# A minibinder against a Methylobacterium helix-turn-helix protein

The binder covered one face of a target helix, the loops at either end of it, and a neighbouring pair of strands. This surface, on a helix-turn-helix domain-containing protein from an unclassified Methylobacterium, mixed exposed leucines with charged and polar side chains.

Target sequence: MHSTPCCLIPFDRREGLSLAQAAKIAGKSVDTVRLWCLNHDIGRRVGGGSWVVSRVALTMFLDDDRHALNAYLSGSRSEQDVAPYFHRLGLDSLLRDWARSA

Starting binder, 63 residues: SEALRLLRRAIEKIKSEPYAVENFRDLQRIFENGPSDAEFTPEEREAGKRLVRREFARFLAAQ

This is the structural model for those sequences.
């Protein structure tokens, strides 16, 4: 089993937040969100080492939806446990784009 | 505890990923000087601090 979670894979800027943006949404410090990325994989470092947080994963995490988050991190995108989060966040175009390239 | 179990898992992941040193430094800072809104008891914070220091030192020695 692959040990690397699929957070922000494939990468798309529309899904991404900075640590500061995610912290503001969560009502937490930047360091708390950084710890969440390290412990719960709701974000990852991208080229140049900067952190990017997934809007989708963060929302699942804040809703305490462990099942959806685990599915997302395993690569699920269009399945019924994950897709509603993309819809809720206005990211349906990403789902359509990924389905067309399948 | 569950918090320390998660931390051990995160440390093992960090060792195999890019930016390992940066990630260890982040963990060290969080446990030494981290925010009051963290999800750790004082006991867990102290245990986490010691674990991170030990594992970071071991990681650096192995490079």
């Amino acid at each position: 089993m692959h040990s690397t979670p699929c957070c922000l894979i494939p990468f798309d800027r529309r899904e991404g937040l900075s640590l500061a943006q995610a912290a503001k949404i969560a009502g937490k410090s930047v360091d708390t969100v950084r710890l969440w990325c390290l412990n719960h994989d709701i974000g990852r470092r991208v080229g140049g080492g900067s952190w990017v947080v997934s809007r989708v994963a963060l929302t699942m995490f804040l809703d305490d939806d462990r099942h959806a988050l685990n599915a997302y991190l395993s690569g699920s995108r269009s399945e019924q446990d994950v897709a509603p989060y993309f819809h809720r966040l206005g990211l349906d175009s990403l789902l359509r784009d990924w389905a067309r390239s399948a | 505890s569950e918090a320390l179990r998660l931390l051990r898992r995160a440390i093992e992941k960090i060792k195999s990923e890019p930016y390992a040193v940066e990630n260890f430094r982040d963990l060290q800072r969080i446990f030494e000087n981290g925010p009051s809104d963290a999800e750790f008891t004082p006991e867990e914070r102290e245990a986490g601090k010691r674990l991170v220091r030990r594992e970071f030192a071991r990681f650096l020695a192995a490079q």

All structures and binding effects described here came from computation, with nothing measured. Each candidate was built on the baseline, the best design up to that point, and compared with it.

## Helix 2 and the target's helical face

The first candidate carried Leu27Val and Arg29Thr in binder helix 2, where Leu27 had rested on target Leu38 and Arg29 had formed a salt bridge with target Asp31. The pair was predicted to impair binding greatly, and the baseline stayed. Val27 only grazed the leucine and Thr29 held no lasting contact, so both side chains were probably too short.

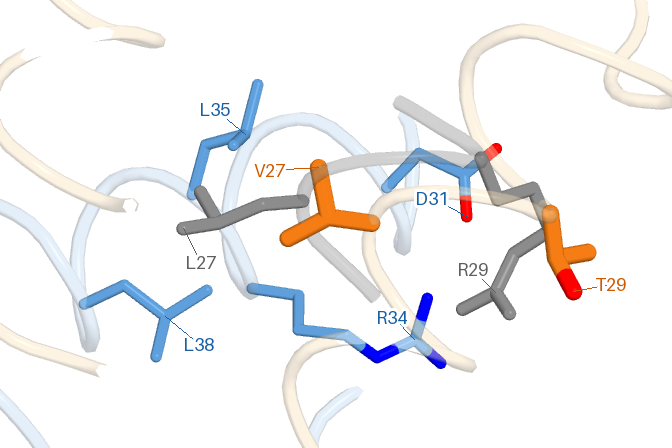
Leu27Val and Arg29Thr near target Asp31, Arg34, Leu35 and Leu38, with old side chains gray, new ones orange and target residues blue. Dashes in these pictures mark polar contacts in a single prediction; some don't hold up in repeat predictions, and the text doesn't count them.

Glu22Leu, Leu27Glu and Ala38Asn came next. Besides Leu27's contact with target Leu38, binder Glu22 had brushed target Arg45, and loop residue Ala38 had brushed target Thr32. A large loss of binding was predicted. No reliable complex emerged, though a carboxylate against a leucine was a plausible liability.

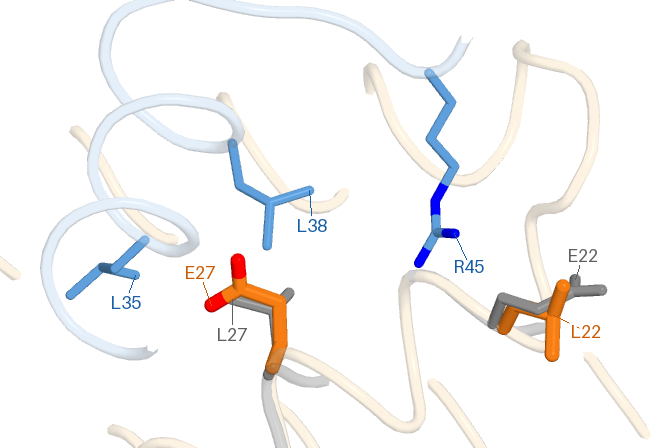
Leu27Glu and Glu22Leu, laid onto the baseline pose, near target Leu35, Leu38 and Arg45.

Ala10Leu was combined with Asp26Ala. In binder helix 1, Ala10 had touched target Asn39, while Asp26 in helix 2 had formed salt bridges with target Arg34 and Arg45. This candidate was predicted to impair binding severely, and its placement was uncertain. Removing the negative charge between the arginines may have been the greater cost.

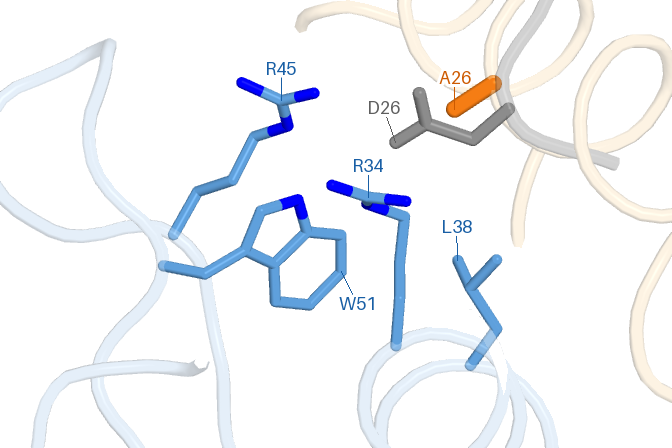
Asp26Ala near target Arg34, Leu38, Arg45 and Trp51.

## The binder's loops

Arg9His, Ala38Leu and Phe40Gln were tried together. Binder Arg9 in helix 1 had only skimmed target Asn39, Ala38 had skimmed target Thr32, and Phe40 had lain against target Leu35. The set was predicted to improve binding and became the baseline.

His9 hydrogen-bonded to target Asn39, and the new binder Leu38 covered target Leu35 while Gln40 lost steady contact. Elsewhere, binder Asn33 gained a hydrogen bond to target Asp31, and Asp26 lost its salt bridge to Arg34. Leucine may have covered the hydrophobic spot better than phenylalanine had, but no substitution was tested alone.

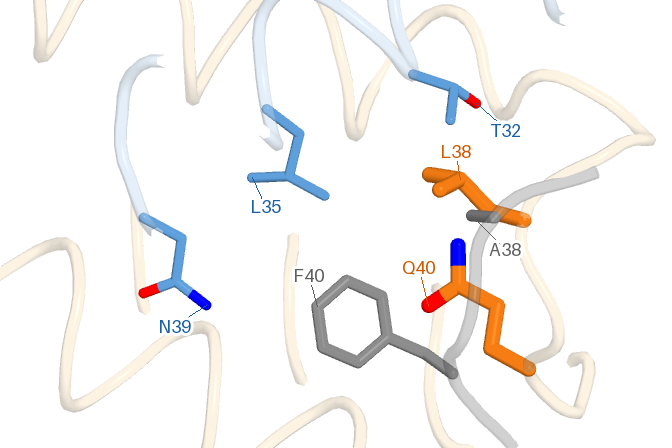
Ala38Leu and Phe40Gln near target Thr32, Leu35 and Asn39.

The following candidate joined Tyr19Pro to Asp26Thr. Binder loop residue Tyr19 had lain over target Arg45 and Gly49. Asp26 had touched target Arg34, paired with Arg45 and hydrogen-bonded to Trp51. Binding was predicted to be much impaired. Pro19 made no sustained contact, and Thr26 still touched Arg34 but offered Arg45 only a neutral hydrogen bond and no longer bonded to Trp51. The strand region seemed to miss the ring, the charge, or both.

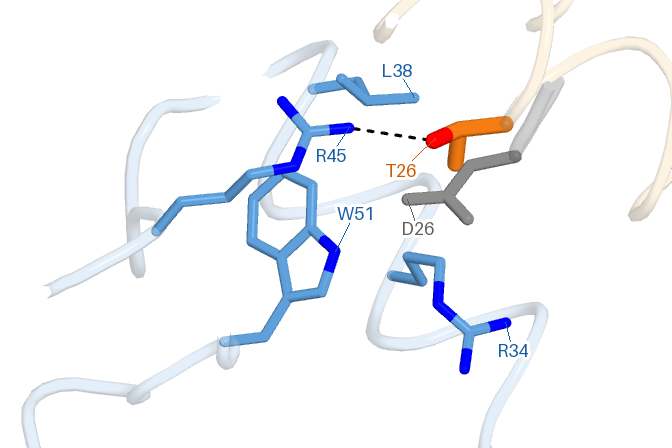
Asp26Thr near target Arg34, Leu38, Arg45 and Trp51.

Pro35Gly and Leu38Pro altered the loop after helix 2, where binder Pro35 had sat against target Asp31 and binder Leu38 against target Leu35. The prediction was a steep decline in binding. Neither replacement stayed in contact, and binder Asp37 lost its packing with target Lys28. Moving the proline probably reshaped the loop as well as removing nonpolar surface.

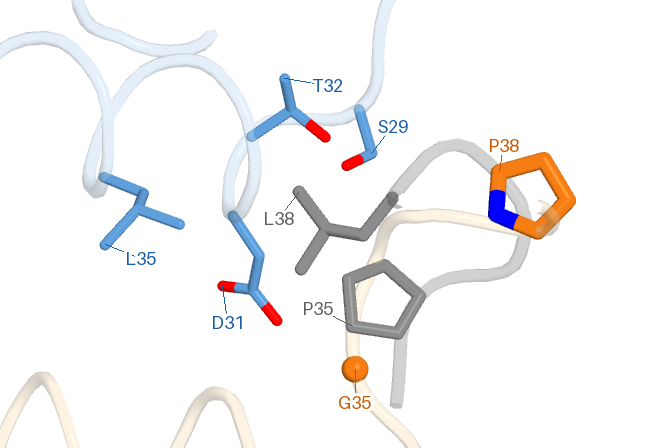
Pro35Gly and Leu38Pro near target Ser29, Asp31, Thr32 and Leu35.

## The centre of the interface

Asp26Gln, Ile30Phe and Pro35Ile changed the binder's partner for target Arg45 and Trp51, the helix 2 isoleucine nestled among target Asp31, Arg34 and Leu35, and the proline beside Asp31. Together they were predicted to impair binding heavily, with no dependable placement. Glutamine lacked the charge, and phenylalanine may have been too bulky.

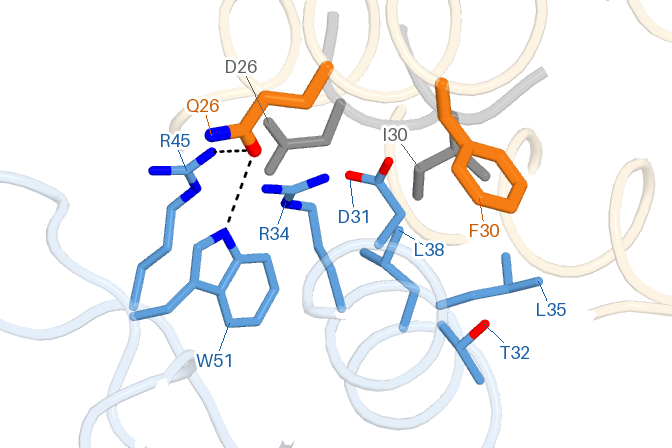
Asp26Gln and Ile30Phe near target Asp31, Thr32, Arg34, Leu35, Leu38, Arg45 and Trp51.

Another candidate shortened helix 2 side chains through Glu22Asp, Asn23Val and Ile30Val. The backbone of binder Glu22 and the side chain of Asn23 had hydrogen-bonded to target Arg45, Asn23 had also touched target Leu38, and Ile30 had occupied the centre. Predicted binding fell sharply, and the arrangement was unresolved. Val23 could not supply a side-chain hydrogen bond, and Val30 may have underfilled its site.

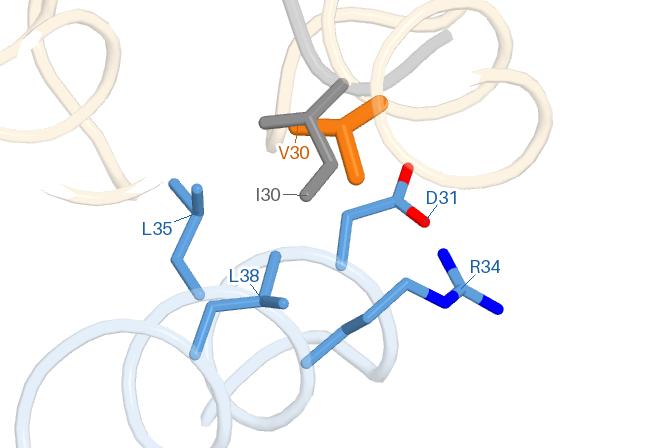
Ile30Val near target Asp31, Arg34, Leu35 and Leu38.

## Helix 1 and the end of the target helix

Lys13Ser arrived with Glu22Asp and Leu38Asp. Binder Lys13 had reached from helix 1 to the backbone of target Leu38 and formed a salt bridge with target Asp41. Glu22 had bonded to target Arg45 through its backbone, and binder Leu38 had covered target Leu35. These substitutions were predicted to impair binding greatly and gave no trustworthy complex. Serine presumably lacked lysine's reach and charge, while aspartate was ill suited to a leucine surface.

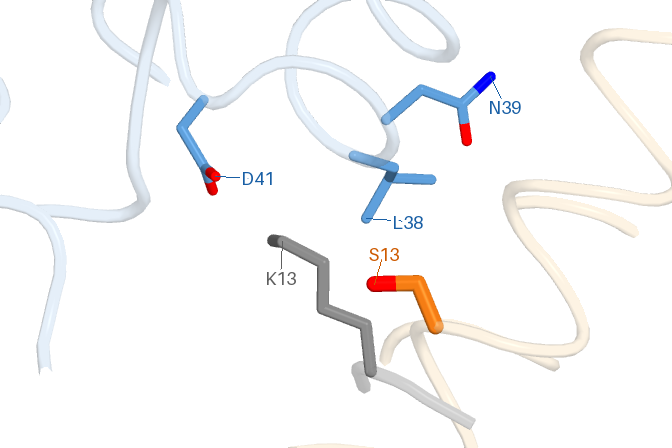
Lys13Ser near target Leu38, Asn39 and Asp41.

Ala10His was paired with Phe31Tyr. In this baseline, binder Ala10 had only just reached target Asn39, and Phe31 in helix 2 had made no consistent target contact. The pair was predicted to improve binding and was carried forward.

His10 settled against target Asn39 as His9 lost its hydrogen bond there, and binder Asp37 gained a backbone hydrogen bond with target Lys28. Tyr31 still made no steady contact. A polar ring plausibly suited the asparagine, though an indirect contribution from the tyrosine could not be excluded.

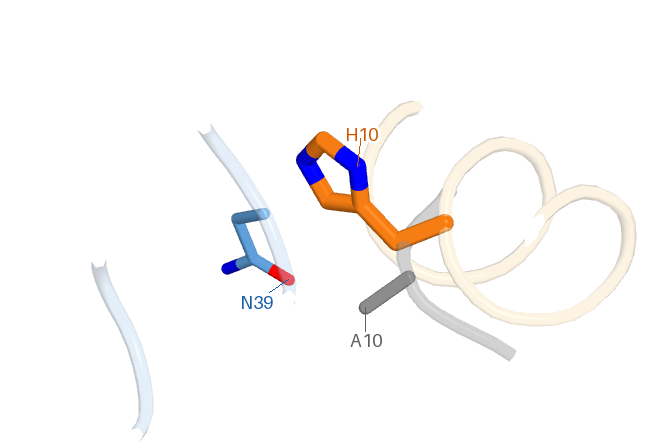
Ala10His beside target Asn39.

## Around target Arg45

Asn23Asp and Glu39Asp followed. Binder Asn23 had touched target Leu38 and Trp51 and hydrogen-bonded to Arg45, whereas loop residue Glu39 had had no regular partner. The substitutions were predicted to impair binding markedly, so the baseline was kept. Asp23 gained a salt bridge to Arg45 but lost contact with Trp51, and Asp39 remained unengaged. The contacts did not readily explain so large a loss, though burying another carboxylate near binder Asp26 may have been costly.

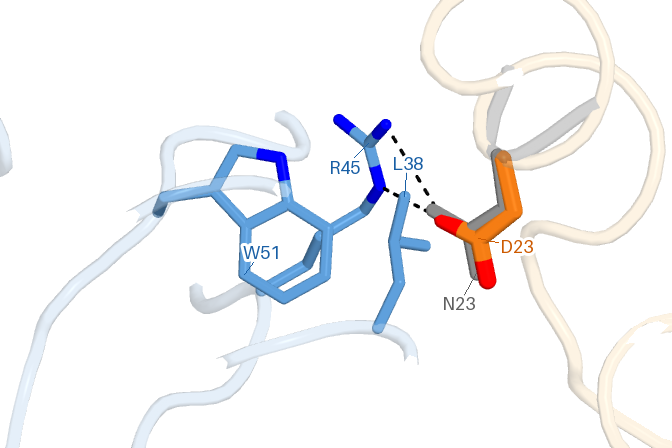
Asn23Asp near target Leu38, Arg45 and Trp51.

Glu22Ile, Asn23Gln and Leu38Glu replaced both binder residues just ahead of Asp26 that had hydrogen-bonded to target Arg45, along with the loop leucine now resting on target Thr32 and Leu35. Much weaker binding was predicted, without a credible bound arrangement. Glutamine may have been too long for asparagine's niche, and glutamate again brought charge to a nonpolar contact.

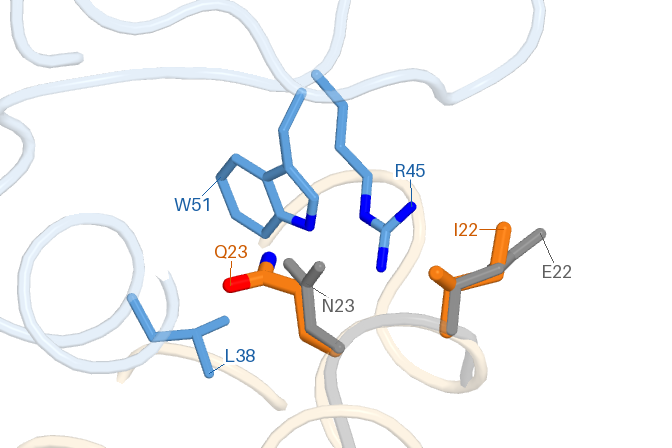
Asn23Gln and Glu22Ile, laid onto the baseline pose, near target Leu38, Arg45 and Trp51.

## Binder Ile30, Asp37 and their surroundings

Ile30Arg was tested with Asp37Asn. Binder Ile30 had fitted against target Asp31, Arg34 and Leu35. Loop residue Asp37 had hydrogen-bonded to target Ser29, both backbone and side chain, and to Thr32, while also engaging Lys28. The pair was predicted to impair binding severely, and no clear docking resulted. Arginine would have put bulk and positive charge beside target Arg34, and asparagine would have been a weaker hydrogen-bond acceptor.

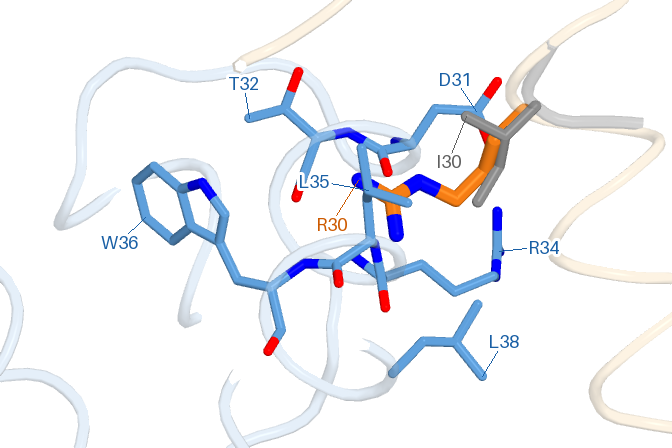
Ile30Arg, laid onto the baseline pose, near target Asp31, Thr32, Arg34, Leu35, Trp36 and Leu38.

Lys13Arg, Tyr19His and Ile30Met altered the binder's link to target Asp41, its cover over target Arg45 and Gly49, and its central contact with target Leu35. Binding was predicted to suffer greatly, and the binder's position was left in doubt. Each substitution broadly preserved chemical character, suggesting that exact shape mattered at one or more of these sites.

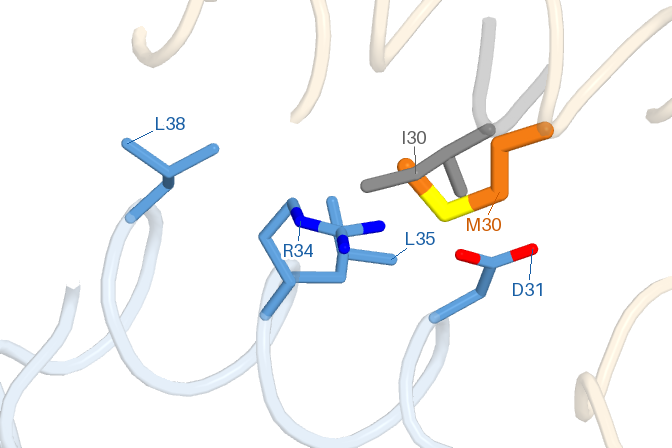
Ile30Met near target Asp31, Arg34, Leu35 and Leu38.

Ile30Arg and Asp37Asn, at the central contact and the target Ser29 site, then returned with Glu22Leu, at the binder residue whose backbone had bonded to target Arg45. This too was predicted to impair binding by a wide margin. The complex was again poorly defined, and adding the leucine evidently did not offset the other substitutions.

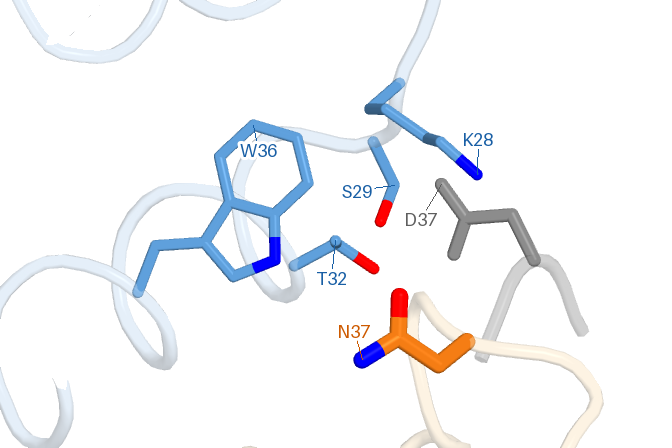
Asp37Asn, laid onto the baseline pose, near target Lys28, Ser29, Thr32 and Trp36.

Glu17Asn and Asp37His both lay in binder loops. Glu17 had sat close to the similarly charged target Asp41, and Asp37 had engaged target Lys28, Ser29 and Thr32. A large impairment of binding was predicted. Asn17 removed the charge conflict, but His37 retained only Thr32, and binder Lys13 lost its bond to the target backbone. Losing the compact carboxylate at Ser29 probably outweighed any relief.

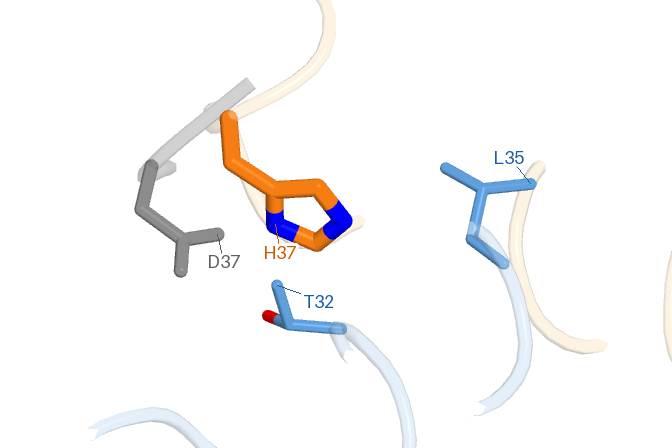
Asp37His near target Thr32 and Leu35, with the old binder laid onto the new pose.

His10Thr, Asp26Phe and Asp37His changed the binder's contact with target Asn39, its salt bridge to target Arg45 and its hydrogen bonds around target Ser29. The combination was predicted to impair binding greatly and yielded no convincing complex. Exchanging both aspartates for rings probably left the target's hydrogen-bond donors without suitable partners.

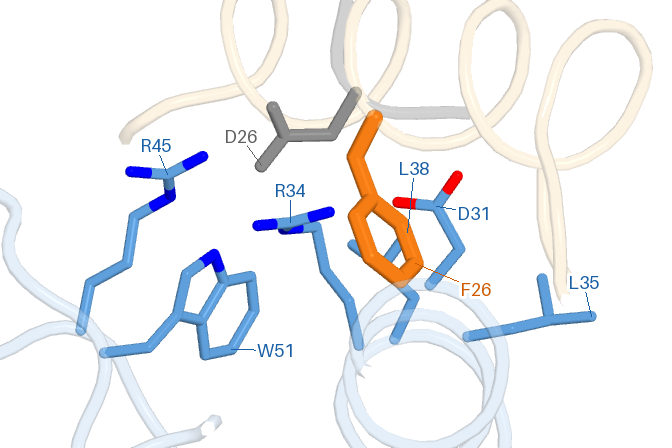
Asp26Phe, laid onto the baseline pose, near target Asp31, Arg34, Leu35, Leu38, Arg45 and Trp51.

## The resulting complex

The best design overall carried Arg9His, Ala10His, Phe31Tyr, Ala38Leu and Phe40Gln. It was predicted to bind far better than the starting design, with a confidently modelled interface.

Final binder: SEALRLLRHHIEKIKSEPYAVENFRDLQRIYENGPSDLEQTPEEREAGKRLVRREFARFLAAQ

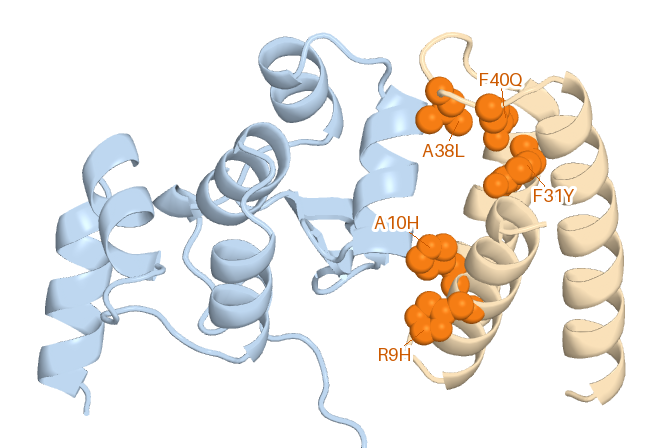
The whole final complex, with the target pale blue, the binder pale orange and side chains that differ from the start as orange spheres.

## What the target wants

Substitutions always came in groups, so preferences at individual positions remained inferences. The predictions favored closely fitted hydrophobic side chains over target Leu35 and Leu38: isoleucine at binder position 30 and leucines at 27 and 38.

Around that core, they favored aspartate at binder position 26 for target Arg45 and Trp51, with a neutral asparagine at 23 and tyrosine at 19. A second aspartate, at 37, suited target Lys28, Ser29 and Thr32, with Pro35 nearby in the binder loop. Long positive side chains, binder Lys13 and Arg29, matched target Asp41 and Asp31, and histidine at 10 suited target Asn39.

The predictions argued against removing either aspartate, reshaping Ile30, rearranging the loop's proline, or placing charge against the target's leucines. An added salt bridge or a relieved repulsion did not bring better predicted binding when existing contacts were lost with it.